Researcher: The target is a DUF488 family protein from Phormidium: MSLRIQTSCYSKVPPSPRAICISRGMPRGKQYKRYWPLAPGPWFKSVDQDEYRRRYFAQLNQLDPVEVLCDLFELTGQLDPILLCYEPPGQFCHRRLFAEWINAQCPSWEIPEMK

The starting antibody Fv, with heavy (HC) and light (LC) chains each numbered sequentially, is: VH: EVQLQESGPSLVKPSQTLSLTCSVTGDSVTRVLFSWIRKFPGNKLEYMGYIFYGDITKYHPSLKSRISITRDTSKNQYYLQLNSVTTEDTATYYCARGRFKYWGQGTSVTVSS VL: DIVLTQSPATLSVTPGDSVSLSCRASQSVDIMLHWYQQKSHESPRLLIKYMSELMSGIPSRFSGSGSGTDFTLSINSVETEDFGMYFCQQSRGGTATFGGGTKLEIK

Predicted complex (target, then binder):
């Protein structure tokens, strides 16, 4: 029995019980559920990718991954969460950095990008 | 509606083990975190630890040597054991679910000779 | 550990007054600060999560503001049912910690 979570972007996933916003902003006129601890800090537009990775992992390392998973499933009412930000698949984004961070905590905890 | 209720002894002698039960009704969802928190005389709250899906536990570092949190999912019950208690463990003990969204009523425990 | 300092320890007011309760963190917790109410002989009740998100069923006279290290819980036009203890709690890092509480009592 595994804890399944996916990542995607706003253009592919409309508001729904599984959909969770993890960006600092939200698409105009849309109301997604929001999980603030996974949104990048205010620095997110002012650093290059290397510094972005460093700061975002520093932010995540202050969190307990078990508590994060619990929060996400509570937000969705126990449905498998889909974590959303703006970037289309393949672009550098914090949703994939979160997936790396969770997988590093437990190799069996994979967070695939939705196709 | 989810409801939590603590139960156990109200008086424990120093050096004994405090054992408390949290009984949960209203649902039996499995991907949740259950915590124990205590409130000391003088209103100080202390997070004691949690148990999560797959029996993953985490304990407050100051309690790590004396605390055990376990569960029986068939009874929808969660347990606290605190070994070698002293008068400083006198507190009201609460269980909570969903990172403190749902709290039990609390149970008052006095540690005294 | 992140220390949360609440002030004042006691706040005496008349129903109808508007009040602000302060919570200060020893280091930044970003917006990861939460507020609880505990009335006499009751369990704590979560009022506000993530600084300003009002929980379902909580009256709109409650609001939260701040960021970083300084946070405020505001009650617009206190009602008699609002008297009791108020606690802040941080979830930014490490073990969760709580403030020492503010007692809101009738003047």

Modeller: Every structure here is predicted, and every binding outcome is inferred from those predictions rather than measured.

Researcher: The first trial is HC R31Y + L33R. HC R31 contacts target S2, L3, F73, Q78 and D80, while HC L33 rests on target E67 and C70. What happens?

Modeller: The pair is expected to reduce affinity sharply. HC Y31 keeps only target F73. HC R33 forms a salt bridge with target E67, but HC K58 loses its bridge to target D64. Either replacement could be responsible.

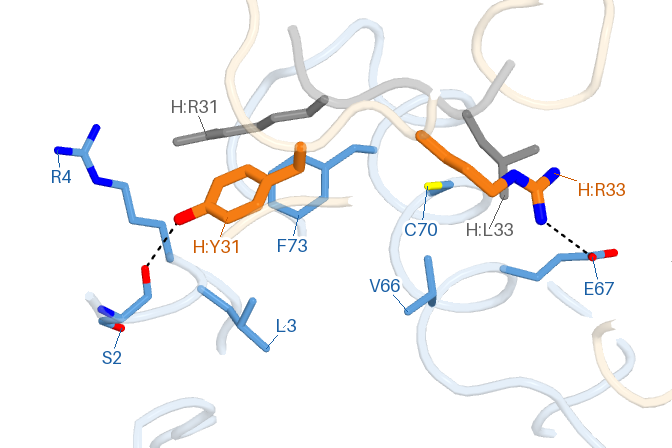
HC R31Y + L33R beside target L3, E67 and F73, with old side chains gray, new ones orange and target residues blue. Throughout, dashed lines are the polar contacts of just the one model drawn; only those that persist from model to model count as bonds in the text.

Researcher: What about LC Y50W + R92L? The tyrosine lies against target W36 and P37, and the arginine hydrogen-bonds to target Q62.

Modeller: Predicted affinity is essentially unchanged, so the parent sequence, the best so far, stays. Tryptophan adds target Y35, while leucine touches Q62 without the bond. Gains and losses may cancel.

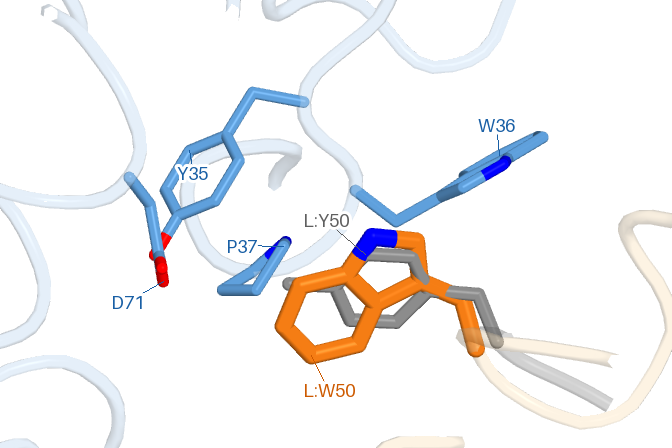
LC Y50W beside target Y35, W36 and P37.

Researcher: And HC K58N with LC M32Y + G93Y? The lysine pairs with target D64, the methionine touches target P37, and the glycine grazes target Q62.

Modeller: These are expected to reduce affinity. LC Y32 keeps target P37 and LC Y93 finds no stable partner, so little seems to offset the lost D64 salt bridge.

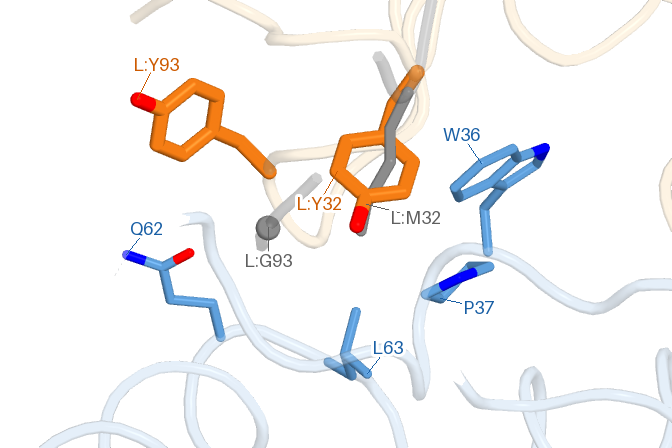
LC M32Y + G93Y near target P37 and Q62.

Researcher: Next is HC Y53V + K58Y with LC R92S. The old residues contact target M1 and L3, D64, and Q62, respectively.

Modeller: Expected affinity is greatly reduced. No reliable binding arrangement emerges, so contacts cannot explain the result.

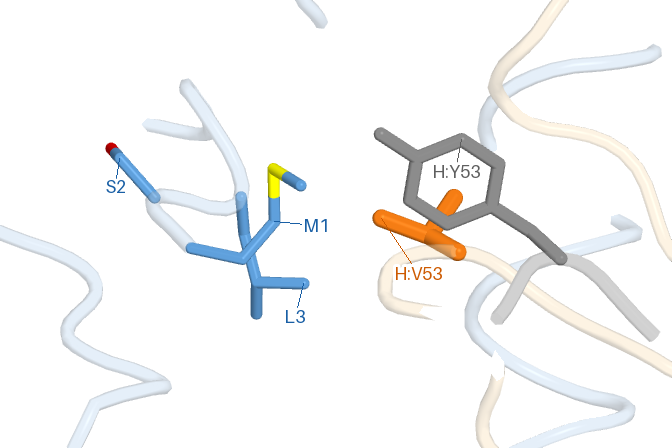
HC Y53V with target M1, S2 and L3.

Researcher: How does HC V32K + F52M + R99K fare? The valine skims the target, the phenylalanine covers target L3, V66 and C70, and the arginine pairs with target E67 and D71.

Modeller: It is expected to reduce affinity substantially. HC M52 loses target L3, HC K99 keeps the salt bridges without the packing, and HC K32 hardly engages. Thinner packing is a plausible cause.

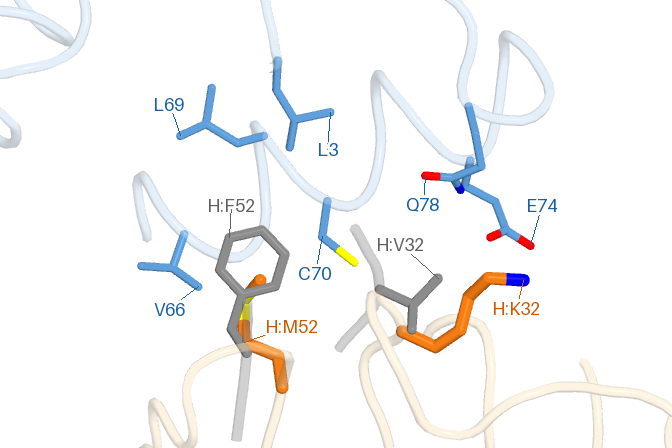
HC F52M + V32K near target L3, V66, C70 and E74.

Researcher: What if HC F52L replaces that same ring, alongside LC R92Y at target Q62?

Modeller: That is expected to reduce affinity too. Leucine, like methionine, keeps target V66 and C70 but misses L3, suggesting that the ring's reach helps. The tyrosine also drops the hydrogen bond to Q62.

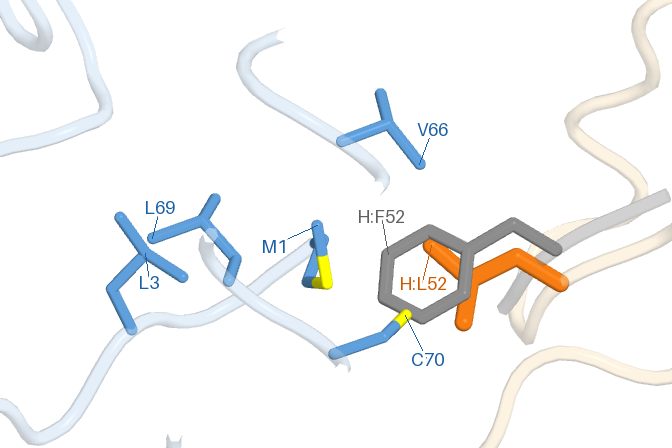
HC F52L beside target L3, V66 and C70.

Researcher: Consider HC L33I with LC S91N. The leucine touches target E67 and C70, and the serine has no consistent contact.

Modeller: Together they are expected to enhance affinity, and both enter the parent sequence. Isoleucine adds target V66, asparagine hydrogen-bonds to target E67, and HC I56 now meets target W109. Better hydrophobic fit and the amide's hydrogen bond may both contribute.

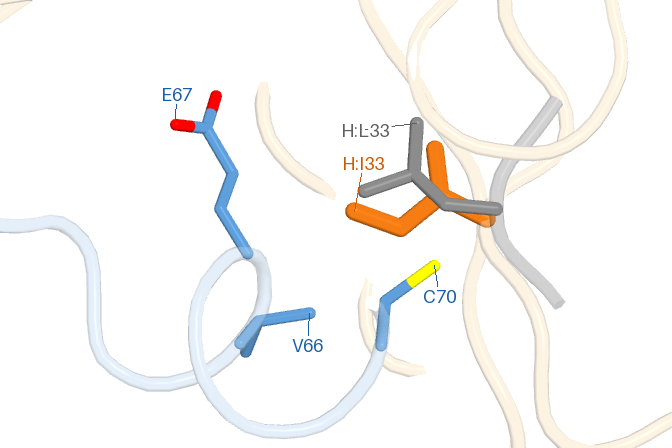
HC L33I beside target V66, E67 and C70.

Researcher: Then comes LC E53Y + N91Q. The glutamate only brushes target W36, and the asparagine holds target E67.

Modeller: Predicted affinity is reduced, although the tyrosine packs against and bonds to W36. The longer glutamine switches to target D71, while LC Y50 loses its own D71 bond, perhaps through competition.

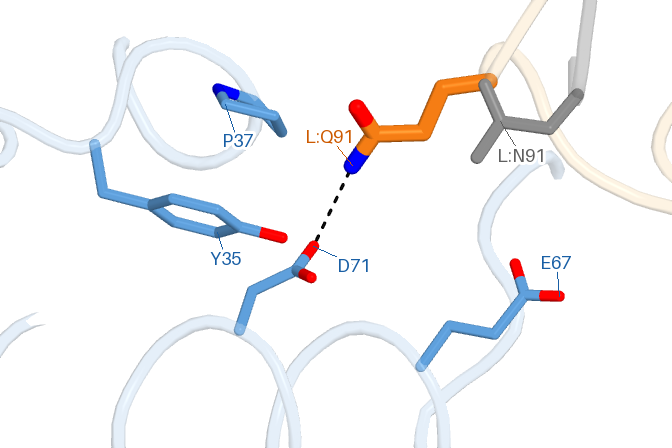
LC N91Q near target E67 and D71.

Researcher: And HC I33V with LC N91H? The isoleucine spans target V66, E67 and C70, and the asparagine bonds to E67.

Modeller: This trial is expected to reduce affinity greatly. The smaller valine reaches only target C70, and histidine bonds to target D71. Both let go of E67, which may explain the drop.

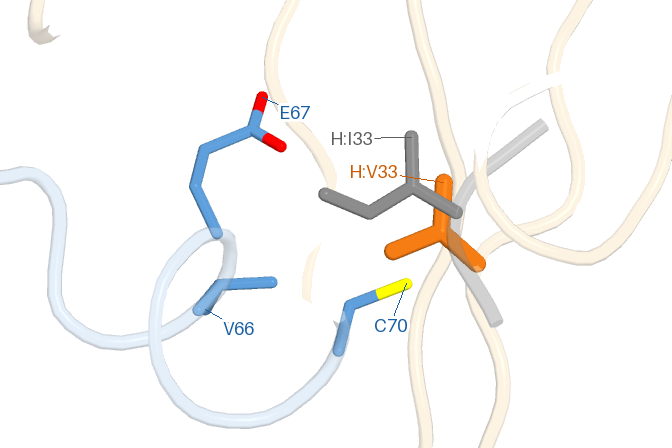
HC I33V beside target V66, E67 and C70.

Researcher: What about HC V29A + R31F? The valine touches target Q78. The arginine lies on target L3 and F73, bonds to the Q78 backbone and pairs with target D80.

Modeller: These replacements are expected to enhance affinity and are carried forward. Alanine retains Q78, while phenylalanine covers target M1, L3 and F73, and the backbones of HC T30 and F31 bond to Q78. A ring probably suits this hydrophobic patch well enough to outweigh the lost salt bridge.

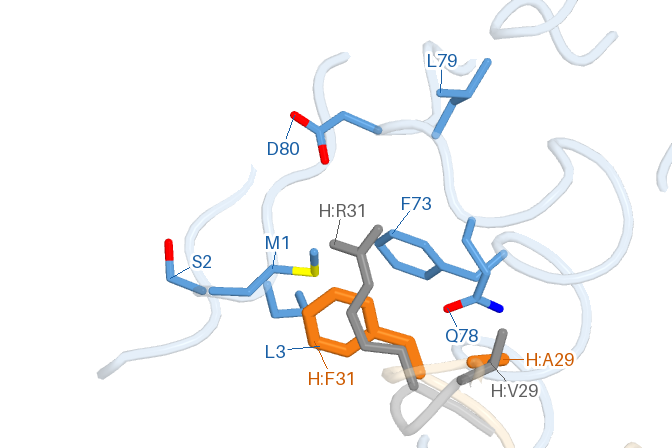
HC V29A + R31F near target M1, L3, F73 and Q78.

Researcher: HC K58Y + R99N changes residues that form salt bridges with target D64, and with E67 and D71. What follows?

Modeller: Reduced affinity is expected. Tyrosine makes no lasting contact, whereas asparagine hydrogen-bonds to target D71 and the E67 backbone. Losing D64 looks the likelier cost.

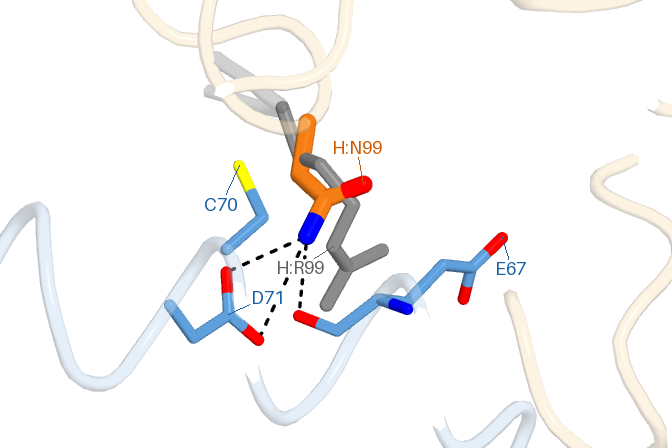
HC R99N beside target E67 and D71.

Researcher: How about HC F31Y, on the target M1, L3 and F73 patch, with LC R92G, at target Q62?

Modeller: Expected affinity holds about level, and the parent sequence stays. Tyrosine keeps F73 and exchanges the other packing for a bond to the target S2 backbone. Glycine scarcely reaches Q62, suggesting that LC R92's side chain matters little.

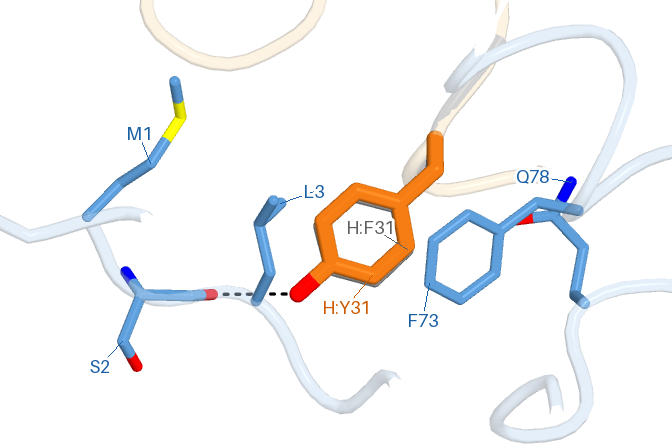
HC F31Y near target S2, L3 and F73.

Researcher: Next is HC F52W with LC Y50V. The phenylalanine sits on target V66, L69 and C70, and the tyrosine contacts target Y35, P37 and D71.

Modeller: The combination is expected to reduce affinity severely. The antibody binds in a different orientation, with tryptophan on target D71, E74 and L75, and valine on target V66 and W109. Added bulk at one site and a missing ring at the other may spoil the original fit.

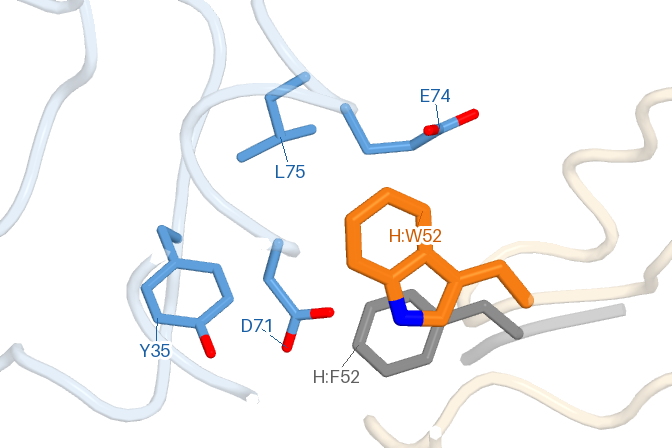
HC F52W near target D71, E74 and L75, with the old binder superimposed on the new pose.

Researcher: And HC I33W with LC R92F? The isoleucine lies along the target helix at C70, and the arginine meets target Q62.

Modeller: A large reduction in affinity is predicted. Tryptophan touches target E67 and C70 and phenylalanine keeps Q62, but HC T30 and F31 lose their backbone bonds to target Q78. The bulky indole may displace their loop.

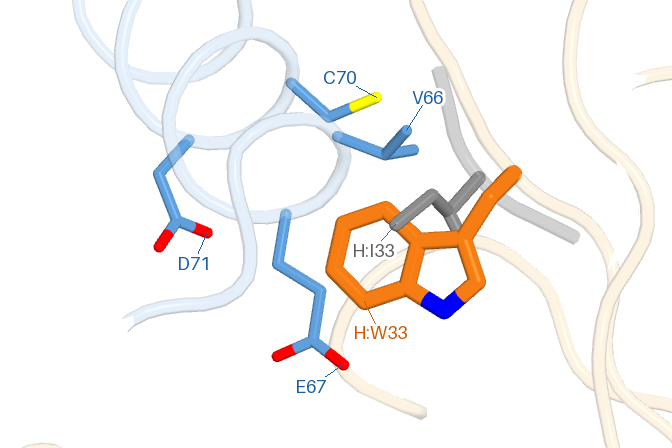
HC I33W beside target V66, E67 and C70.

Researcher: What about HC V32T + R99N with LC V29I? HC V32 grazes target C70 and E74, HC R99 pairs with target E67 and D71, and LC V29 has no regular target partner.

Modeller: This set is expected to enhance affinity and joins the parent sequence. Threonine packs against and hydrogen-bonds to target E74, asparagine again bonds to E67 and D71, and LC I29 remains unengaged. Adding a hydroxyl without adding bulk plausibly helps, though no trial isolates it.

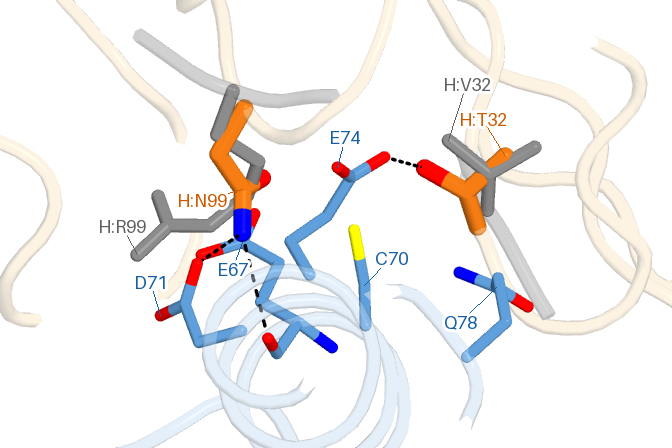
HC V32T + R99N near target E67, D71 and E74.

Researcher: Consider HC F31L with LC Y50K. The phenylalanine covers target S2, L3 and F73, while the tyrosine lies along target Y35 to P37 and bonds to D71.

Modeller: They are expected to reduce affinity steeply. Leucine retains L3 and F73, and lysine only pairs with D71. The antibody shifts, losing bonds to target Q78 and E74, so the rings may help hold it in place.

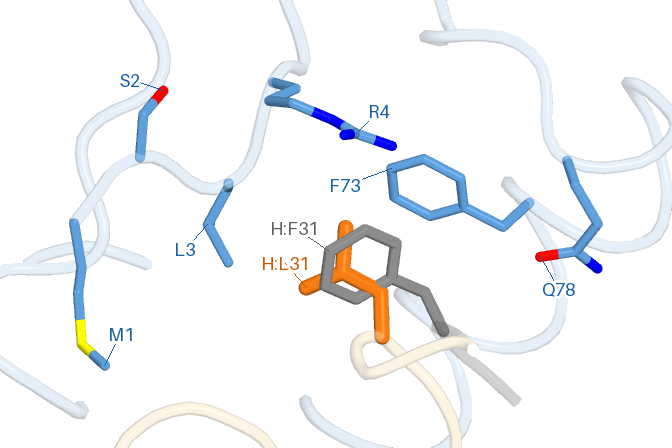
HC F31L near target S2, L3, F73 and Q78.

Researcher: And HC T30I with LC M32L? The threonine's backbone bonds to target Q78, and the methionine touches target P37 and L63.

Modeller: Little change in affinity is expected, and neither is kept. Isoleucine preserves the bond, presumably because it needs only the backbone, and leucine keeps L63 while losing P37.

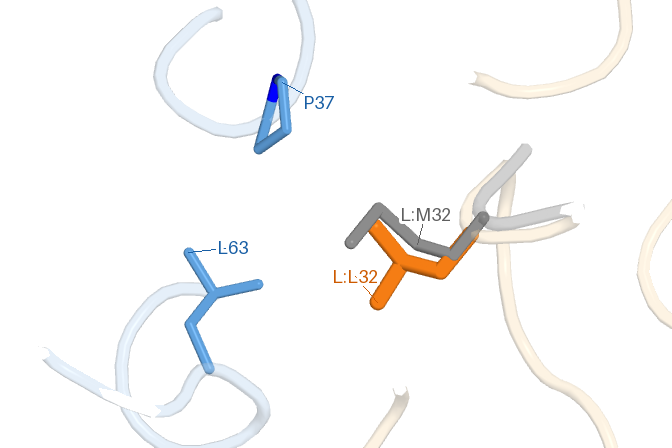
LC M32L beside target P37 and L63.

Researcher: Which design is best overall?

Modeller: The one carrying HC V29A + R31F + V32T + L33I + R99N and LC V29I + S91N. Its interface is confidently modelled, and the replacements together are expected to enhance affinity greatly over the start: VH: EVQLQESGPSLVKPSQTLSLTCSVTGDSATFTIFSWIRKFPGNKLEYMGYIFYGDITKYHPSLKSRISITRDTSKNQYYLQLNSVTTEDTATYYCARGNFKYWGQGTSVTVSS VL: DIVLTQSPATLSVTPGDSVSLSCRASQSIDIMLHWYQQKSHESPRLLIKYMSELMSGIPSRFSGSGSGTDFTLSINSVETEDFGMYFCQQNRGGTATFGGGTKLEIK

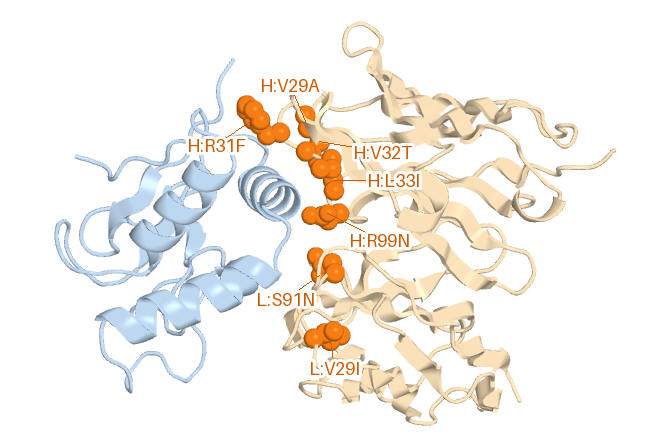
The final complex, with the target pale blue, the binder pale orange and side chains that differ from the start as orange spheres.

Researcher: What does this target want from a binder?

Modeller: Replacements come in groups, so individual preferences are inferences. The predictions favor an aromatic ring at HC 31 against target F73, isoleucine at HC 33 on target C70, phenylalanine at HC 52 on target V66 and L69, and an aromatic at LC 50 along target Y35 to P37.

They also favor polar partners for the target's acidic residues: HC K58 and Y50 for D64, the short amides of LC N91 and HC N99 around E67 and D71, and HC T32 and R97 for E74. The backbone at HC 30 and 31 holds target Q78, while the side chains at HC 30 and LC 92 appear more tolerant.

The predictions disfavor combinations that remove HC K58, put non-aromatic residues in place of the rings at HC 31, 52 or 53 or LC 50, bring tryptophan into HC 33 or 52, or give HC 33 a charge or a shorter side chain.